The target is H/ACA ribonucleoprotein complex subunit nhp2, from Taphrinomycotina.

Target sequence: MAKDKKDHKHSGSTEDEYDSYLPALMPIAKPLAPKKLNKKMMKTVKKASKQKHILRGVKEVVKAVRKGEKGLVILAGDISPMDVISHIPVLCEDNNVPYLYTVSKELLGEASNTKRPTSCVMIVPGGKKKDMSKVEEYKESYEEIIKEVPALEV

Starting minibinder sequence: GEREELIRQFAALMREILRSGPSWRKNARAYRRQLYRLYIEARRLGEEAVREFNRQFEEFRREFNRRNQ

Modelled complex:
């Protein structure tokens, strides 16, 4: 247990770290991206972030979903306290926005180009300007993720 | 009062999930939505209710993960 606190060099691979995050997950962090899907999802967030096609944080995600934006909401499954994100799954379900959890707020922050832990991200294809040509940078993987989310429902 | 009753409902939900064993999965969506709704109501009642929910939820999270790995 204590050995998981080793230096950054040992934990340089996010795949190797996936299992180490599981004990800290909220029991209700479902649907949870499995290891392979989580890797694809983090890469997709990174690509979308480079194109400025993501929203980061609770306020921005809630605003976008309420406005009817289409996309994918990704929640960190290890957020504490629970009330930080407790309203987002219901909001997404009520607005037919697909969502799922990733294992780590730190990994989600890294993928969204920040050093800070990040509670949630929304990929909005095209971003605010609807720059749809840049969606090609991540479109295939994004669509694959969207198709897999319903199969993850618990 | 109203706060005390809500806290009892939350505690009962946590115990139910822990006692359910594998069958919690059959009801997971319902449990999840009930949990979310209790938190929304706790927010309406005020910070004290939310803090108590958060304390109890963290205890539940540790125990749940220990039992279900």
């Amino acid at each position: 247990m204590a050995k998981d606190k080793k230096d950054h060099k040992h934990s340089g691979s996010t795949e190797d770290e996936y299992d180490s995050y599981l004990p800290a997950l909220m029991p209700i962090a479902k649907p949870l991206a499995p290891k392979k899907l989580n890797k694809k999802m983090m890469k997709t967030v990174k690509k979308a972030s480079k194109q400025k096609h993501i929203l980061r944080g609770v306020k921005e995600v809630v605003k976008a979903v309420r406005k009817g934006e289409k996309g994918l909401v990704i929640l960190a499954g290890d957020i504490s306290p629970m009330d930080v994100i407790s309203h987002i799954p219901v909001l997404c379900e009520d607005n037919n926005v697909p969502y799922l959890y990733t294992v780590s707020k730190e990994l989600l922050g890294e993928a969204s180009n920040t050093k800070r832990p990040t509670s949630c991200v929304m990929i909005v294809p095209g971003g605010k300007k609807k720059d749809m040509s840049k969606v090609e940078e991540y479109k295939e993987s994004y669509e694959e993720i969207i198709k897999e989310v319903p199969a993850l429902e618990v | 009062g109203e706060r005390e009753e809500l806290i009892r409902q939350f505690a009962a939900l946590m115990r139910e999930i822990l006692r359910s064993g594998p069958s919690w999965r059959k009801n997971a969506r319902a449990y999840r939505r009930q949990l979310y709704r209790l938190y929304i109501e706790a927010r309406r009642l005020g910070e004290e209710a939310v803090r108590e929910f958060n304390r109890q939820f963290e205890e539940f999270r540790r125990e749940f993960n220990r039992r279900n790995q």

All structures and outcomes here are computed predictions, with no experimental confirmation.

Problem: The starting design is the first baseline. In it, binder Arg33 forms a salt bridge with target Glu93, binder Val50 rests on target Asp83, and binder Asn54 touches target Pro81 and hydrogen bonds to Asp83. Which direction does predicted binding move with R33H, V50Y and N54H together?

Solution: Downward, so the baseline stays. The mutant cannot be placed reliably on the target. A lost salt bridge or crowding around target Asp83 could be responsible, but no single replacement can be blamed.

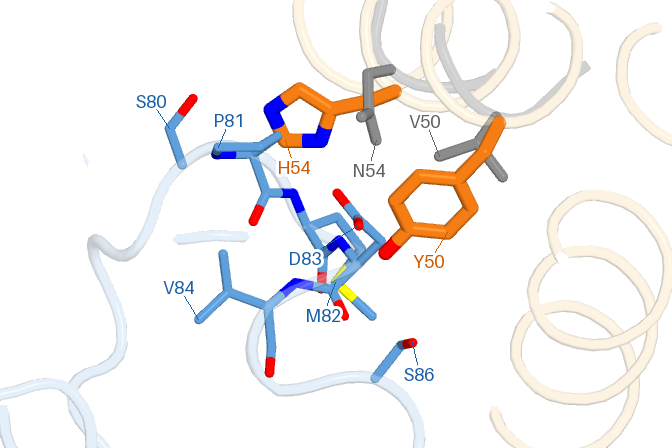
N54H and V50Y are laid onto the earlier pose near target Pro81, Met82 and Asp83, with old side chains gray, new ones orange and target residues blue. Here and below, any dashes link polar atoms that lie close in one sampled model; some don't hold up in repeat predictions, and the text doesn't count them.

Problem: Glu58, in the binder's third helix, hydrogen bonds to target Ser80. Does the E58D mutant gain or lose predicted affinity compared with the baseline?

Solution: Neither; predicted affinity is roughly conserved, and Glu58 stays. The shorter aspartate only grazes target Ser80, but it keeps the negative charge, which may be enough here.

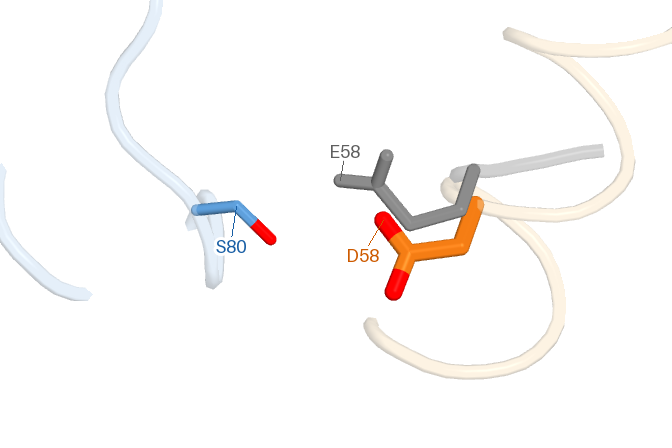
E58D is shown beside target Ser80.

Problem: Tyr36, in the binder's second helix, lies against target Ile28, Met82, Ser86, Pro89 and Val90 and hydrogen bonds to target Tyr101. Could you check whether Y36L is predicted to give the target a stronger partner?

Solution: No, about an equivalent one, and the baseline is unchanged. Leucine still reaches target Ile28, Ser86 and Pro89. This suggests that a smaller nonpolar side chain covers enough of the patch and that the hydrogen bond is dispensable.

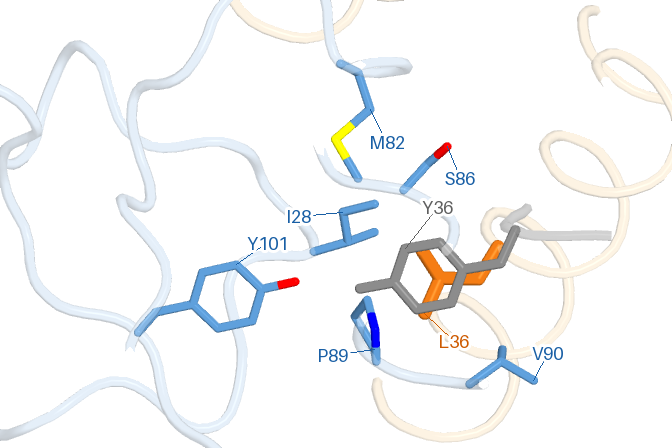
Y36L is shown among target Ile28, Met82, Ser86, Pro89, Val90 and Tyr101.

Problem: Phe57, in the binder's third helix, sits against target Met26 and Met82. How does F57I change modelled binding?

Solution: It erodes modelled binding, so Phe57 stays. No dependable bound structure emerges. A flat aromatic ring fits well against flexible methionines, and the shorter, branched isoleucine probably cannot fill the same space.

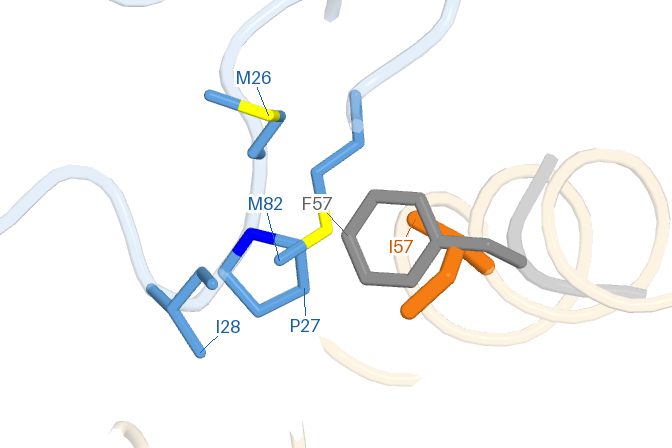
F57I is shown with target Met26, Pro27, Ile28 and Met82.

Problem: Arg61, one turn further along the binder's third helix, leans on target Pro27. Can you tell how predicted binding shifts, if at all, with R61N?

Solution: It shifts downward, and the replacement is dropped. The mutant's position on the target is uncertain. Arginine has a long hydrocarbon stem that can lie against a proline ring, and asparagine may be too short to do the same.

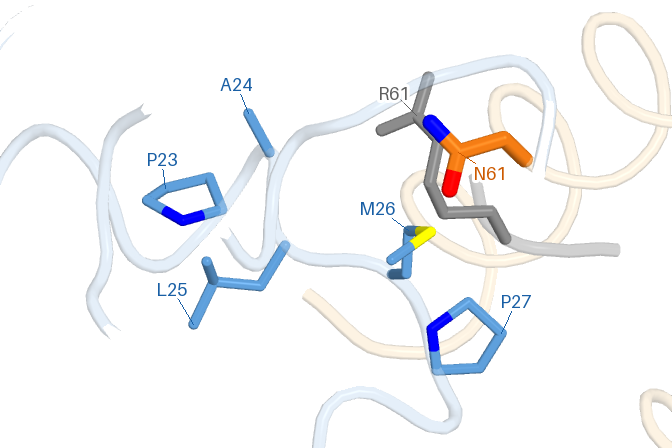
R61N is shown beside the target stretch from Pro23 to Pro27.

Problem: Binder Leu35 touches target Ile28, binder Arg61 touches target Pro27, and binder Asn65 hydrogen bonds to the backbone of target Pro23. Which way does computed binding move with L35I, R61W and N65E?

Solution: Downward, and none is kept. There is no trustworthy complex to inspect. Tryptophan's bulk, isoleucine's different branching or glutamate's inability to donate a hydrogen bond might each contribute, but their effects cannot be separated.

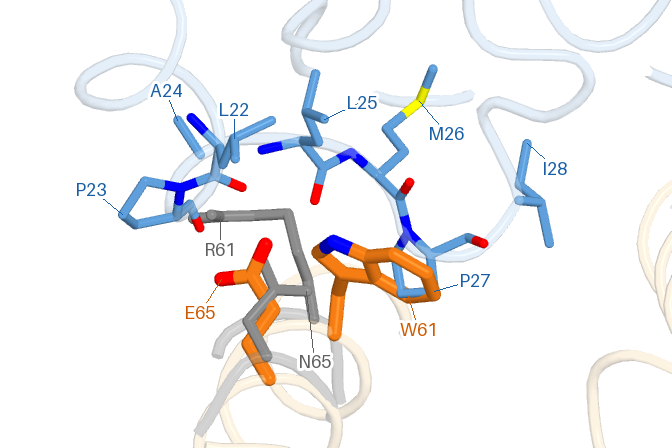
R61W and N65E are overlaid on the earlier pose beside target Leu22 through Ile28.

Problem: Binder Tyr36 covers the patch around target Pro89 and hydrogen bonds to target Tyr101. Binder Glu58 hydrogen bonds to target Ser80, and binder Phe60 rests on target Pro27. Does a mutant with Y36F, E58L and F60H gain or lose expected affinity?

Solution: It loses expected affinity and is set aside, with its binding arrangement unresolved. Since binder position 36 tolerates leucine, the missing hydroxyl seems a less likely cause than the lost charge at 58 or the more polar ring at 60, though this mutant isolates none of them.

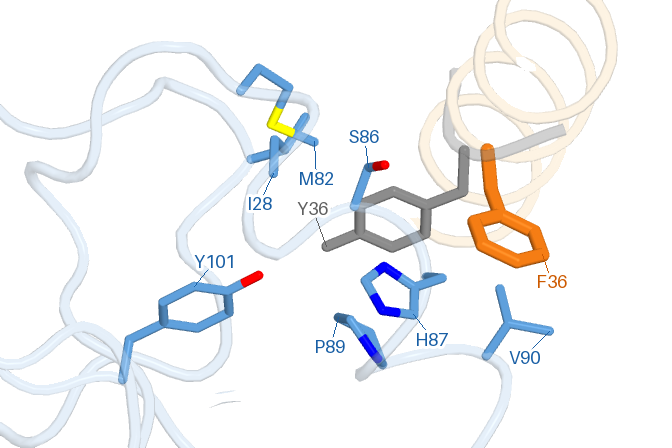
Y36F is laid onto the earlier pose among target residues including Ile28, Met82, Pro89 and Tyr101.

Problem: Arg25, in the binder's second helix, has no consistent contact with the target. Is R25E predicted to give the target a stronger partner than the baseline?

Solution: Yes, a stronger one in the prediction, and this mutant becomes the baseline. Binder Glu25 forms a salt bridge with target Lys30 and touches target Val154. Reversing the charge probably turns an unfavorable approach to the lysine into an attraction.

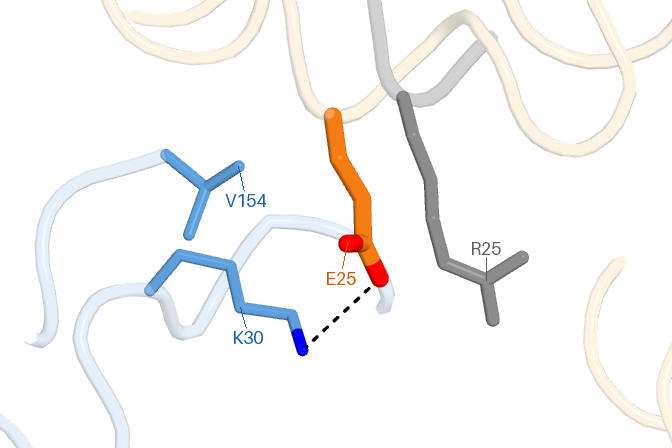
R25E is shown with target Lys30 and Val154.

Problem: Phe64, late in the binder's third helix, lies against target Pro27. Briefly, how does F64Y change predicted binding?

Solution: It boosts predicted binding, and F64Y joins R25E in the baseline. Tyrosine keeps an aromatic face against the proline. Elsewhere, binder Arg32 loses contact with target Ile28, and binder Tyr36 with target Ser86. These contacts do not explain the gain.

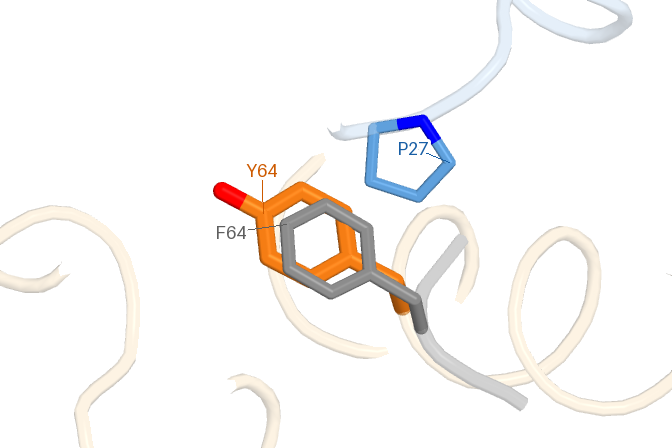
F64Y is shown beside target Pro27.

Problem: Asn54, in the binder's third helix, touches target Pro81 and hydrogen bonds to target Asp83. How does modelled binding shift, if at all, with N54E?

Solution: It shifts far downward, so Asn54 stays. The mutant has no well-defined place on the target. Glutamate likely puts a negative charge next to target Asp83 while removing the amide that can donate a hydrogen bond to it.

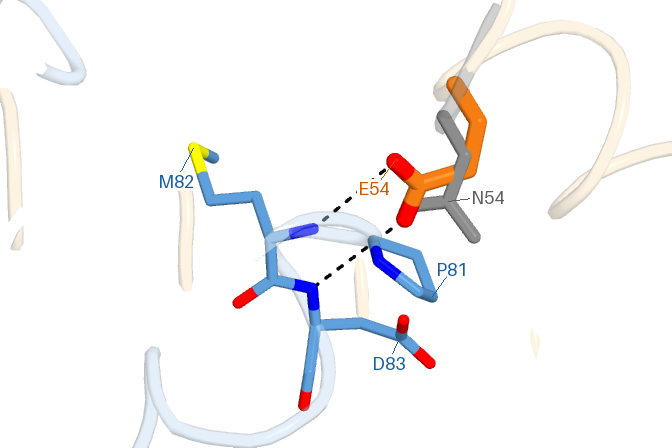
N54E is shown with target Pro81, Met82 and Asp83.

Problem: Binder Glu58 still hydrogen bonds to target Ser80 in the baseline. In which direction does predicted binding move with E58S?

Solution: Sharply downward, and Glu58 is retained. Serine makes no lasting contact with the target. Binder Tyr36 trades target His87 for Ser86 and Pro89, and binder Arg61 loses target Leu25. Because aspartate is tolerated while scarcely reaching target Ser80, the missing charge may matter more than the missing hydrogen bond.

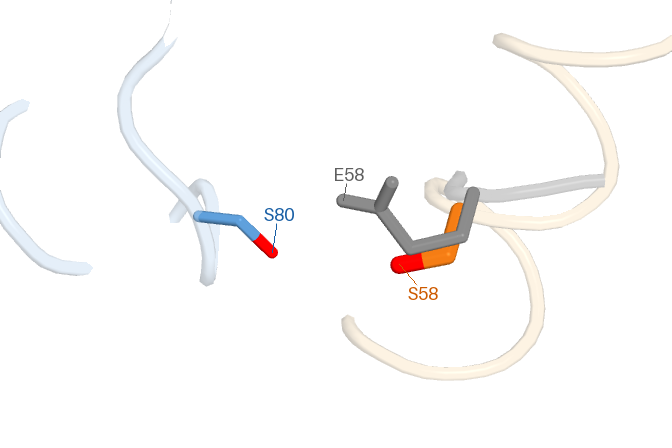
E58S is shown beside target Ser80.

Problem: Phe53, in the binder's third helix, makes no regular contact with the target. Does the F53L mutant gain or lose computed affinity?

Solution: Neither; computed affinity is about the same, and the baseline keeps Phe53. Leucine does not engage the target either, which may be why exchanging one nonpolar side chain for another matters little in this baseline.

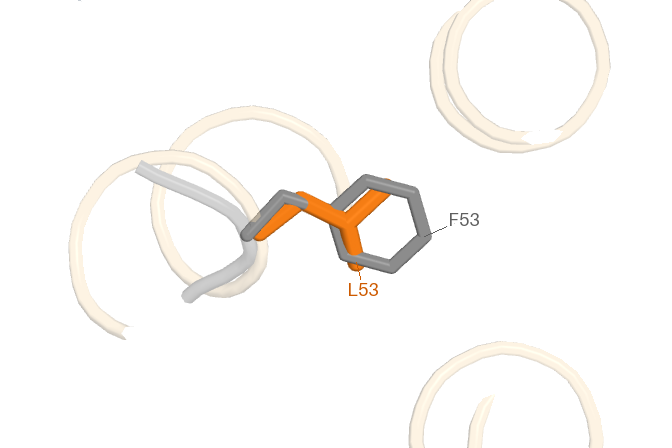
F53L is shown with no target residue near enough to draw.

Problem: Ser20, in the binder's first helix, has no stable target contact, and binder Tyr39 rests on target Met82 and Asp83. Binder Arg61 now lies along target Leu25, Met26 and Pro27 and hydrogen bonds to the backbone of target Ala24 and Ile79. Could you check whether S20K, Y39R and R61K make a stronger predicted partner?

Solution: Yes, they do, and all three enter the baseline. Binder Lys20 stays clear of the target, and binder Lys61 touches only target Pro27. Binder Arg39 lies against target Asp83 and His87, hydrogen bonding to the aspartate's backbone and to the histidine.

Elsewhere, binder Ala28 and Arg32 pick up target Val154, while binder Trp24 leaves target Pro27, and binder Val50 and Arg43 give up packing and a backbone hydrogen bond, respectively, at target Asp83. A positive hydrogen bond donor beside that acidic residue is a plausible source of the gain, but Y39R is not tested alone.

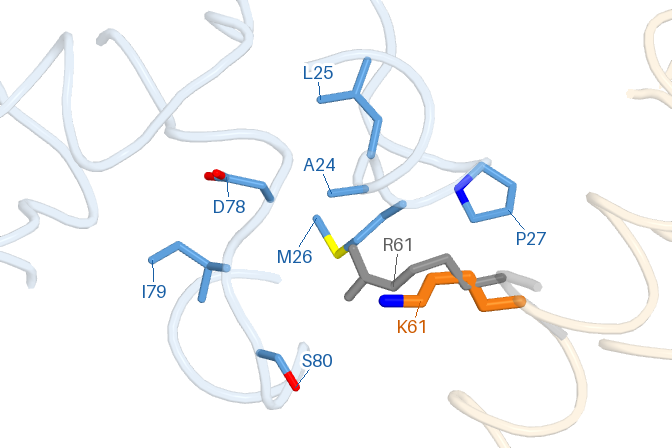
R61K is shown with target Ala24 through Pro27 and Asp78 through Ser80.

Problem: Binder Lys61 rests on target Pro27. What does K61E do to expected binding?

Solution: It leaves expected binding about as is, so Lys61 stays. Glutamate also touches the proline, while binder Arg29 gains contact with target Glu93 and binder Glu58 loses its hydrogen bond to target Ser80. Together with the asparagine result, this suggests that position 61 depends more on a long, flexible stem than on the sign of its charge.

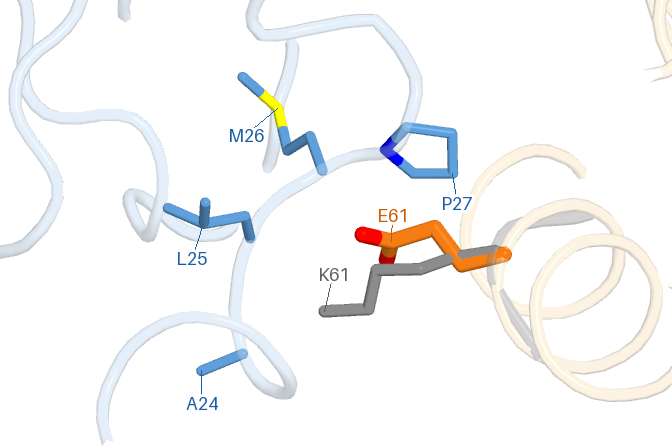
K61E is shown beside target Ala24, Leu25, Met26 and Pro27.

Problem: In the current baseline, binder Phe53 touches target Met82. Can you tell how predicted binding shifts, if at all, with F53L?

Solution: It shifts upward, and the mutant becomes the baseline. Leucine keeps the contact with target Met82, and Phe10 from the binder's first helix now reaches that methionine too. The smaller side chain may let these residues fit together more closely. The same replacement is neutral when position 53 is out of contact, so its value appears to depend on the surrounding interface.

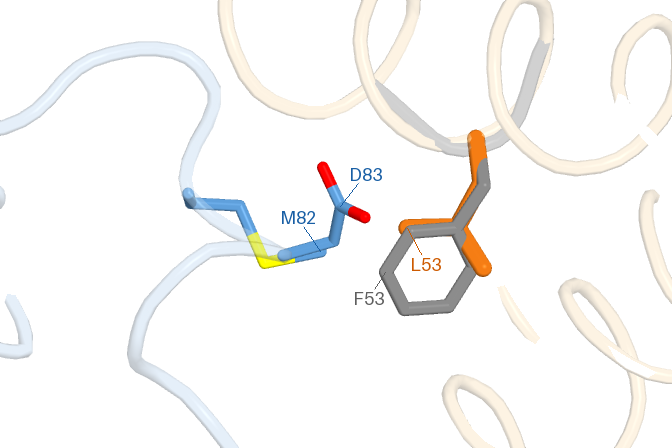
F53L is shown with target Met82 and Asp83.

Problem: Binder Asn54 now sits against target Pro81 and Asp83, hydrogen bonding to both the backbone and the side chain of the aspartate. Which direction does modelled binding move with N54F?

Solution: Steeply downward, and Asn54 is kept. No reliable complex is predicted. Phenylalanine cannot supply the amide's hydrogen bonds and is probably too bulky to fit against this target loop.

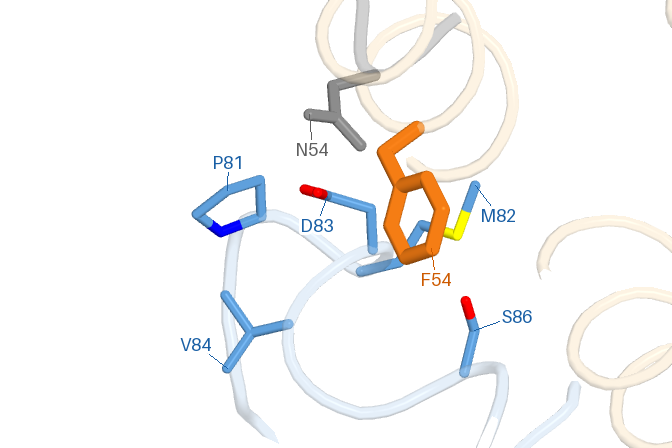
N54F is overlaid on the earlier pose near target Pro81, Met82, Asp83, Val84 and Ser86.

The best design overall carries S20K, R25E, Y39R, F53L, R61K and F64Y, and its predicted binding is far better than that of the start.

Final sequence: GEREELIRQFAALMREILRKGPSWEKNARAYRRQLYRLRIEARRLGEEAVRELNRQFEEFKREYNRRNQ

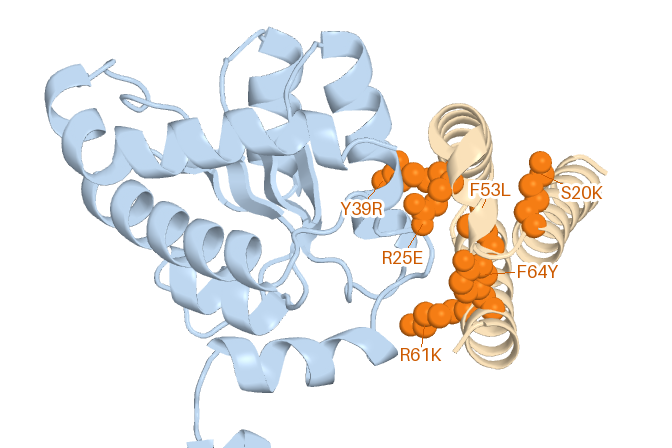
The whole final complex is shown with the target pale blue, the binder pale orange and the side chains that differ from the start as orange spheres.

The predictions favor a binder that covers two target loops with nonpolar side chains. Binder Phe10, Leu35, Leu53 and Phe57 gather around target Met82, with Phe57 also reaching target Met26 and Ile28. Target Pro27 is met by aromatic rings at binder positions 60 and 64, where tyrosine is preferred at 64, and by a long, flexible side chain of either charge at 61. Binder position 36 accepts tyrosine or leucine, at least in the starting design.

Around that core, the predictions favor matched polar groups: binder Asn54, Arg39 and Arg43 at target Asp83, an acidic residue at binder position 58 near target Ser80, and binder Glu25 opposite target Lys30. In the final model, binder Arg29 and Arg32 also pair with target Glu93, and binder Arg33 with target Asp94. The binder replacements most clearly disfavored are an acidic or bulky residue at 54 and serine at 58, followed by isoleucine at 57 and asparagine at 61.